# Fitting a helical minibinder to a PepSY domain

The surface this binder covers on its target, a PepSY domain-containing protein from Hyphomicrobiales, runs from an arginine-rich helix, past a greasy patch, and onto a set of strands where valines sit among charged side chains. The binder is an 83-residue minibinder that lays its first two helices across this surface. All structures and effects described here are computed, with each outcome drawn from a comparison of predicted interfaces rather than from a measurement.

The target sequence: MPVPRITTALILLGCLVAPGQASLGADRSPRACLTRAEQRDAIAERKAIPLAAAIKLLRERGRRGEVVRADLCKRDDKLVYELTLLGRNGKVARVEIDAGNGEPISGL

The starting binder, which is the current lead at the outset: SEEEIEEMMDIHEANLEKIAELAEKASPEDREELKFFRNALARQMKAVLFAFEMGVDPDDELEKMKELKKRFEKLLAKIEASQ

In silico complex, binder last:
Amino acid sequence: MPVPRITTALILLGCLVAPGQASLGADRSPRACLTRAEQRDAIAERKAIPLAAAIKLLRERGRRGEVVRADLCKRDDKLVYELTLLGRNGKVARVEIDAGNGEPISGL
Amino acid sequence: SEEEIEEMMDIHEANLEKIAELAEKASPEDREELKFFRNALARQMKAVLFAFEMGVDPDDELEKMKELKKRFEKLLAKIEASQ
Repeated sequence: MPVPRITTALILLGCLVAPGQASLGADRSPRACLTRAEQRDAIAERKAIPLAAAIKLLRERGRRGEVVRADLCKRDDKLVYELTLLGRNGKVARVEIDAGNGEPISGL
Repeated sequence: SEEEIEEMMDIHEANLEKIAELAEKASPEDREELKFFRNALARQMKAVLFAFEMGVDPDDELEKMKELKKRFEKLLAKIEASQ
């Protein structure tokens, strides 16, 4: 059981979604993220572009920052890079990229 | 190992949050040191992730990350003692 997600959420923010969840959230399962080995396998099998390529494409689209966390996760029927970036102003931002083609999904 | 990389990413995110908290109340000197470590930790974490992706053994980069983390923890202790 993963605990880590946690709770850092802390803060009382946690209660905001509990009751009024919309019905389209019926399949709102925890994101199934690949292990690092599975990530390497997916890249080797060309199911995902390399992480360095995804970051390069983000920079070409004007998104700057150092990548401080990167996960490759399943979302619906595709693989998505979920990236956490540290900007020069010290702010952390989350960005999602389609791992199959490098197109931004959110956070840009 | 993979587990070490995952643990280090979790620790790194927590460190970034801690840096942001301390920087708001820190002296200008401490704020500059926090900024240095924020940037250095981010660059080192990126090096760990790229080594793993490229098929290079990430242990050297993980050791550098652990050493940098130790230095950062000394800074945290200093700043917290002065607050």

## Where the two helices meet the target

The first trial is L49V, in the binder's second helix, where Leu49 lightly brushes the target's Leu51, Val67 and Ala70. Predicted affinity falls, and the variant has no reliable placement on the target. Valine is shorter and less comfortable in a helix, so it may fail to reach this hydrophobic patch.

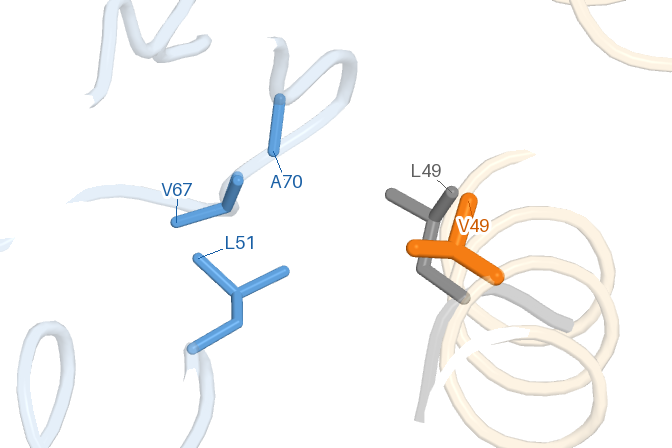
L49V beside the target's Leu51, Val67 and Ala70, with the old side chain gray, the new one orange and target residues blue. Throughout, dashed lines are the polar contacts of just the one model drawn; only those that persist from model to model count as bonds in the text.

F52K changes a binder phenylalanine that rests against the target's Arg36 and Arg40. The substitution is predicted to impair binding, leaving the arrangement of the complex uncertain. An aromatic ring can lie along an arginine side chain, whereas lysine probably offers a poorer surface and brings a repelling positive charge.

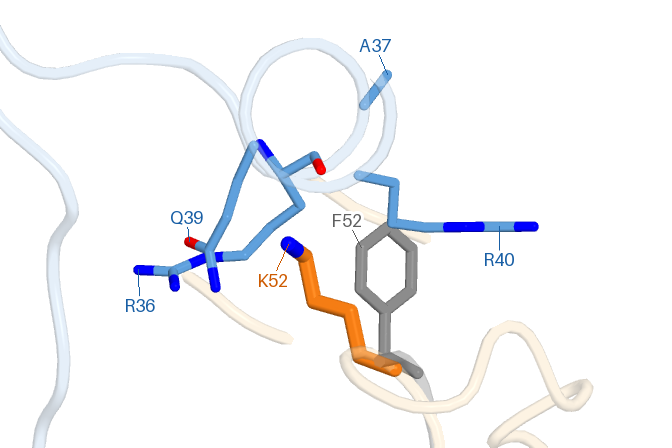
F52K with the target's Arg36, Ala37, Gln39 and Arg40.

In the binder's first helix, I5V trims an isoleucine that only grazes the target's Arg36. The predicted effect is neutral, and the lead keeps isoleucine. Valine makes no consistent contact, which suggests that the original touch contributes little.

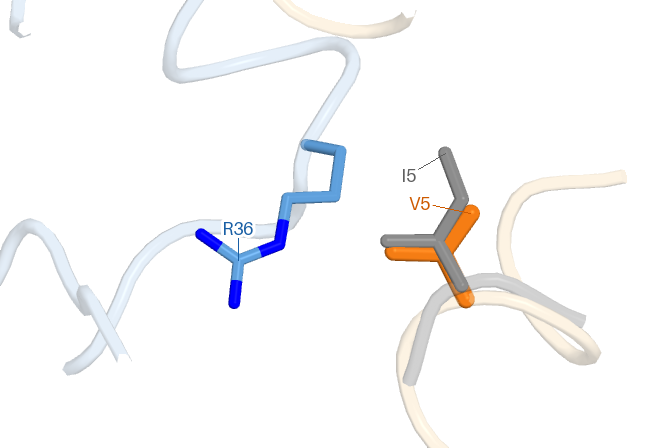
I5V near the target's Arg36.

F50G + F52W alters the binder's neighboring aromatics together. Phe50 lies against the target's Leu51, Ala52 and Ile55, and Phe52 against Arg36 and Arg40. The predicted effect is negative, with no dependable binding geometry. Glycine removes a hydrophobic side chain and tends to loosen helices, while tryptophan adds bulk, but this trial cannot separate their effects.

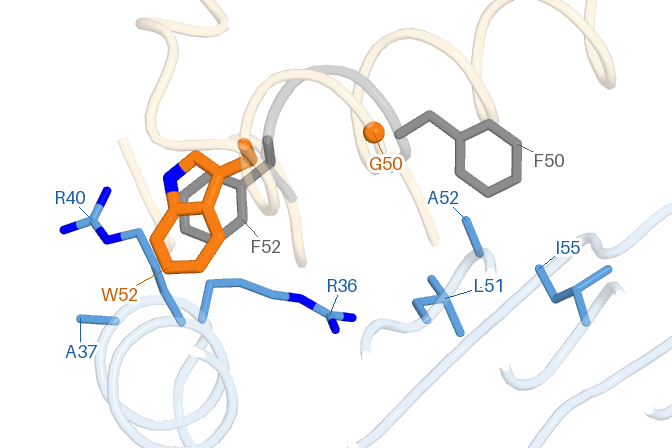
F50G + F52W with the target's Arg36, Arg40, Leu51, Ala52 and Ile55.

## Along the target's helix and strands

E2A sits near the binder's N terminus, where Glu2 touches the target's Thr35 and Arg36 and hydrogen bonds to the backbone of Arg36 and Ala37. Predicted affinity holds steady, and the substitution is not carried forward. Alanine still touches Arg36 but loses the hydrogen bonds, so these seem dispensable, perhaps because helix ends are mobile and exposed to water.

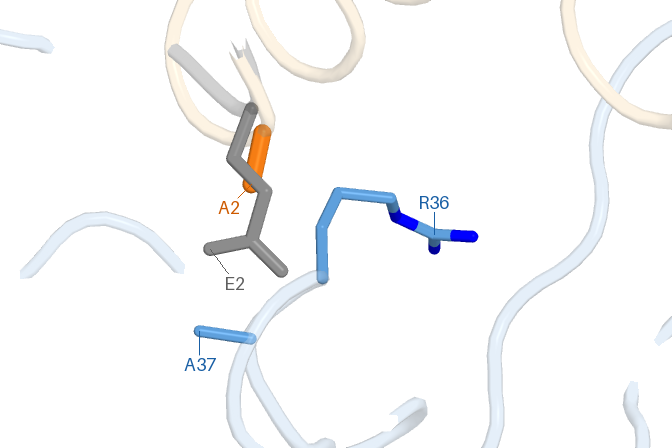
E2A beside the target's Arg36 and Ala37.

M9D replaces the binder's Met9, which leans on the target's Arg69. It is predicted to impair binding, and the complex cannot be modelled with confidence. An acid might seem a natural partner for arginine, but methionine's long, flexible chain probably supplies packing that a short aspartate cannot. The new charge also lands between the binder's own acidic Glu6 and Asp10.

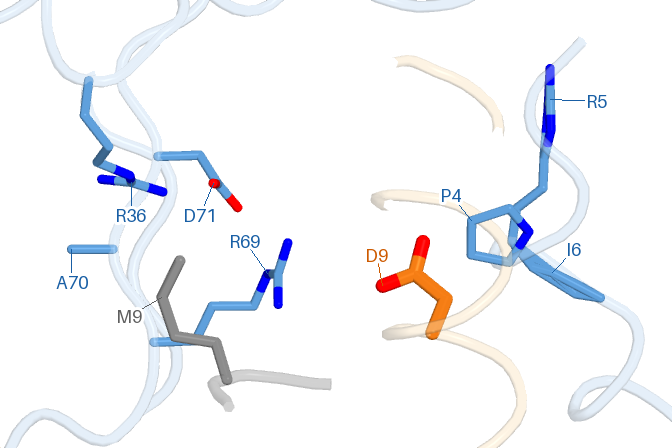
M9D with target residues including Arg36, Arg69, Ala70 and Asp71.

K46R exchanges one base for another. The binder's Lys46 forms a salt bridge with the target's Glu66 and lies near the like-charged Arg59. There is no appreciable change in predicted affinity, so lysine stays. Arginine keeps both the bridge and the awkward neighbor while adding some packing against Glu66, and either base appears to serve.

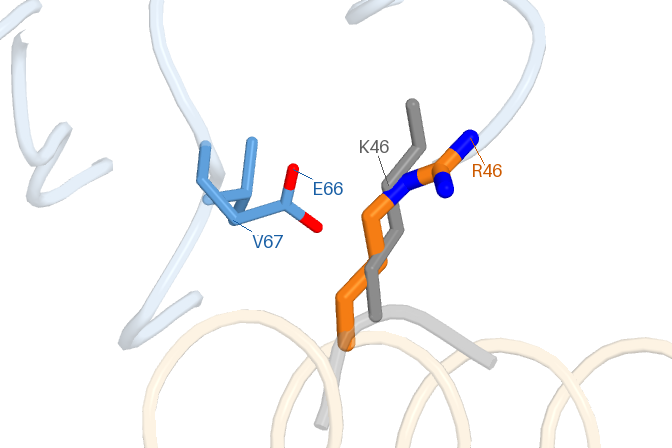
K46R next to the target's Glu66 and Val67.

Next comes E53V. The binder's Glu53 nestles against the target's Ile43, Pro50 and Leu51 and hydrogen bonds to the backbone of Leu51 and Ala52. Predicted affinity falls, and no convincing docked arrangement emerges. Although the surroundings look greasy, the target's backbone there offers polar partners, and valine likely lacks both the reach and the hydrogen-bonding group to use them.

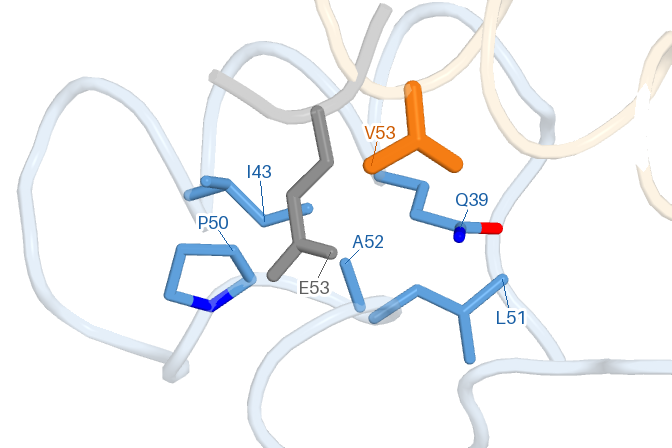
E53V among the target's Gln39, Ile43, Pro50, Leu51 and Ala52.

M45E + F50L changes the binder's Met45, which covers the target's Val68, along with Phe50, which meets Leu51, Ala52 and Ile55. The predicted effect is negative, and the binder's position becomes uncertain. Placing an acid against a valine could be costly, as could shrinking the aromatic contact, so neither substitution can be singled out.

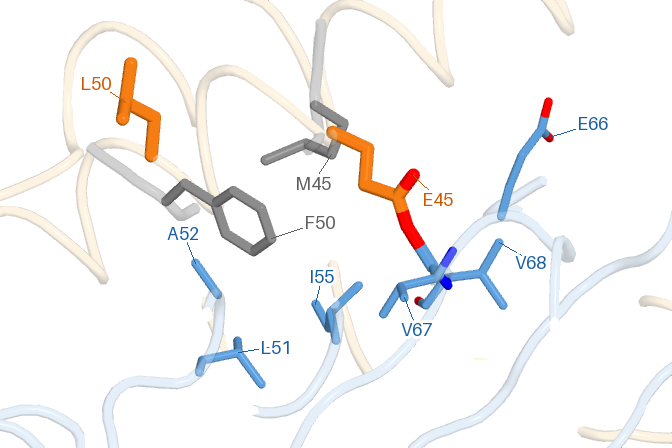
M45E + F50L with the target's Leu51, Ala52, Ile55, Glu66, Val67 and Val68.

E6N removes a charge from the binder's first helix. Glu6 forms salt bridges with the target's Arg36 and Arg69 and also sits close to the acidic Asp71. The substitution is predicted to improve binding, and this variant becomes the current lead. Asparagine hydrogen bonds to Arg36, and the binder's Lys46 gains packing against the target's Glu66. Relief from repulsion by Asp71 may outweigh the lost bridges, a reminder to consider all of a charge's neighbors.

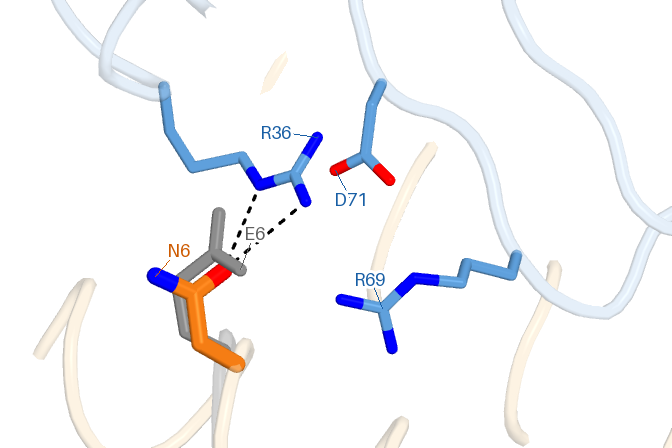
E6N with the target's Arg36, Arg69 and Asp71.

## Around the margins of the interface

D60G lies in the binder's third helix, where Asp60 has no lasting contact with the target. Predicted affinity rises, and the current lead now carries both E6N and D60G. Glycine makes no steady contact either. Elsewhere, the binder's Glu2 loses its hydrogen bond to the target's Ala37, and the binder's Leu16 leaves the target's Val68. These contacts do not explain the gain.

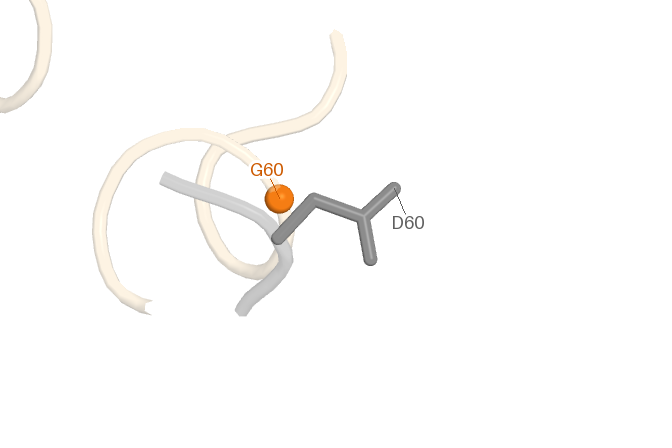
D60G, with no target residue close enough to be drawn.

E21K reverses the charge of the binder's Glu21, a first-helix residue that does not regularly touch the target. The predicted effect is negligible, and glutamate is retained. Lysine likewise finds no partner, which may be why the reversal is tolerated, though the binder's Glu53 loses its contact with the target's Pro50.

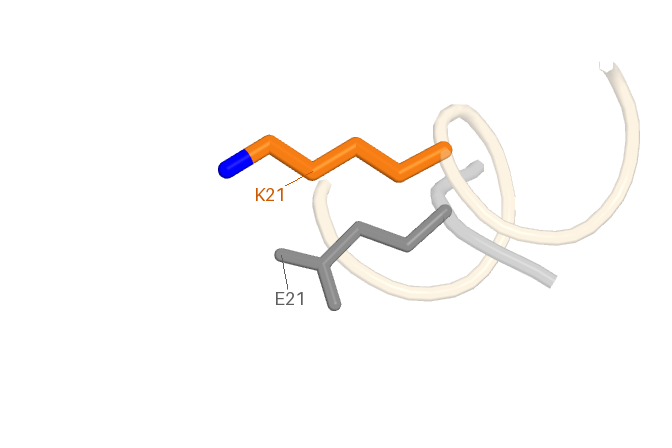
E21K, with no target residue near enough to show.

On the same helix, K18L replaces the binder's Lys18, which also lacks a steady target contact. Predicted affinity falls sharply, and the variant cannot be placed reliably. No direct interaction accounts for this. A new hydrophobic side chain might alter how the binder's helices pack, but that is conjecture.

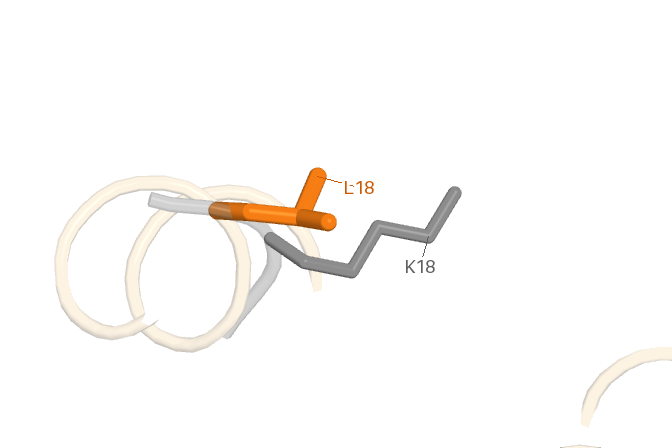
K18L, with no target residue within drawing range.

A20S + L68T introduces hydroxyl groups into the binder's first and third helices. Neither Ala20 nor Leu68 is in sustained contact with the target. The pair is predicted to improve binding greatly, and both substitutions join the current lead.

Ser20 just reaches the target's Gly90 and Lys91, while Thr68 stays out of contact. The larger changes occur along the first helix: the binder's Glu13 now lies against the target's Thr84, and its Glu17 rests on Val92 and forms a salt bridge with Arg94. Meanwhile the binder's Asn6, His12 and Leu16 lose their respective contacts with the target's Arg36, Val68 and Leu86. The helix appears to have settled differently on the strands, though this trial alone cannot say which substitution is responsible.

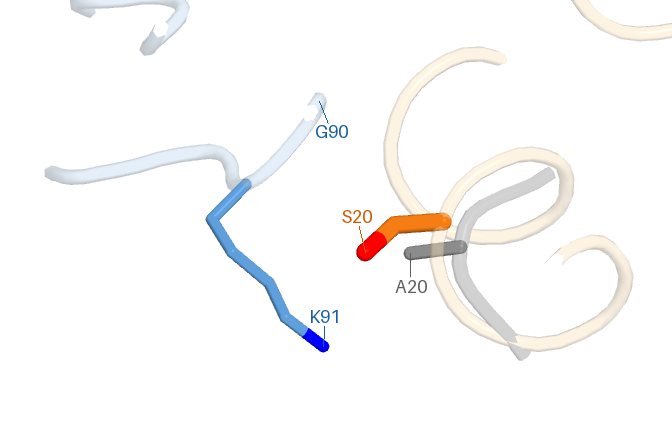
The A20S substitution near the target's Gly90 and Lys91.

## Across the strands and back to the helix

S20A restores alanine while keeping the binder's Thr68, removing the serine that skims the target's Gly90 and Lys91. The predicted effect is strongly negative, so serine stays. Alanine has no stable contact. The binder's Glu13 loses its packing with the target's Thr84, and Glu17 parts from Val92 and Arg94, while contacts form near the target's Arg36 and Ala37. Ser20 therefore seems necessary for the new seating of the helix, despite its slight direct contact. Whether Thr68 also helps remains open.

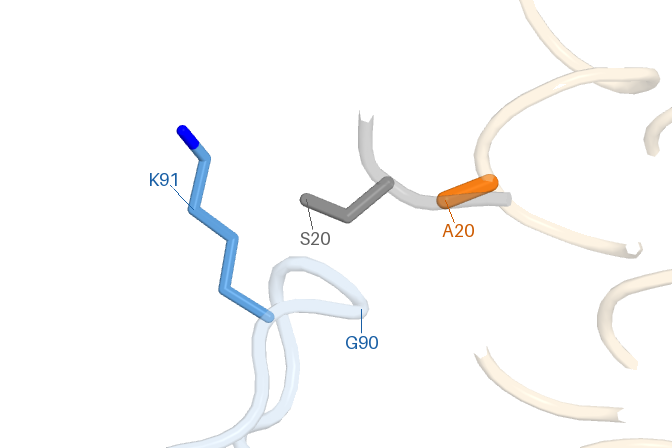
S20A beside the target's Gly90 and Lys91.

E13D shortens an acidic side chain by one carbon. In the current lead, the binder's Glu13 forms salt bridges with the target's Arg69 and Arg94, hydrogen bonds to Thr84, and lies against Thr84 and Arg94. Predicted affinity falls steeply. Aspartate keeps only the bridge to Arg69, and the binder's Glu17 also loses Val92 and Arg94. Contacts gained at the target's Arg36 and Val68 do not compensate. Glutamate's extra length is probably what lets it span the arginines and hold the helix in place.

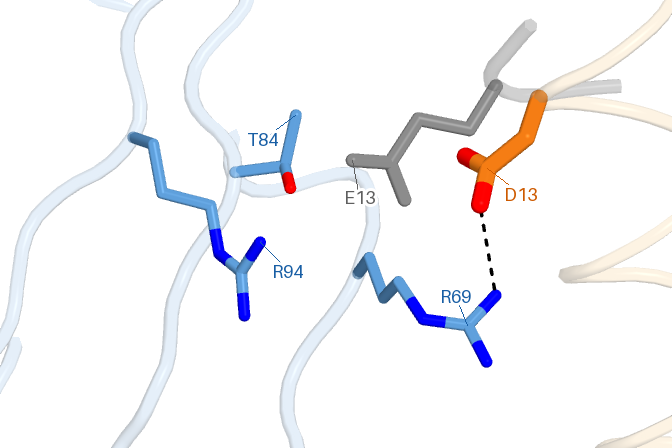
E13D with the target's Arg69, Thr84 and Arg94.

F52W enlarges the binder's Phe52, which in the current lead rests against the target's Arg36. Predicted affinity is essentially unchanged, and phenylalanine stays. Tryptophan keeps the same contact, and the binder's Lys46 gains packing against the target's Glu66. Either ring seems to suit this arginine. That points to F50G as the likelier problem in F50G + F52W, although the lead has changed since that trial.

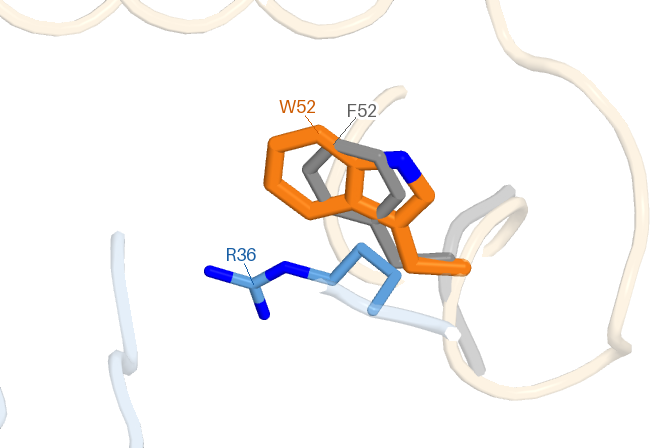
F52W against the target's Arg36.

## What this surface asks of a binder

The best design overall carries E6N + A20S + D60G + L68T. Its interface is modelled with confidence, and its predicted binding is far better than that of the starting binder.

Its sequence: SEEEINEMMDIHEANLEKISELAEKASPEDREELKFFRNALARQMKAVLFAFEMGVDPDGELEKMKETKKRFEKLLAKIEASQ

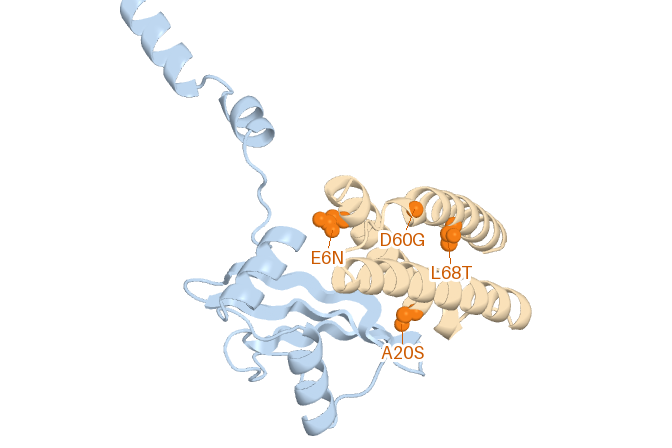
The whole final complex, with the target pale blue, the binder pale orange and side chains that differ from the start as orange spheres.

The predictions favor a first helix that presents acids to the target's basic strand surface. The binder's Glu13 is central and needs its full length to join the target's Arg69, Thr84 and Arg94. The binder's Asp10, Glu17 and Glu24 pair with the target's Arg69, Arg94 and Lys91 respectively, though they were not varied. Serine is preferred to alanine at binder position 20. Acids are not welcome everywhere: neutral asparagine is favored at position 6, near the target's Asp71, and methionine over aspartate at position 9.

On the second helix, the predictions favor leucine at binder position 49 against the target's Val67, an aromatic at 52 against Arg36, glutamate at 53 beside Leu51, and either lysine or arginine at 46 for Glu66. The binder's Met45 and Phe50 are sensible to keep, though they were changed only in pairs and Phe50 is not among the final contacts.

The changes to avoid are shortening binder positions 9, 13, 49 or 53, placing a positive charge at 52, and putting leucine at 18. Together with the predicted benefit of glycine at 60, that last result suggests that residues with no steady target contact still deserve attention.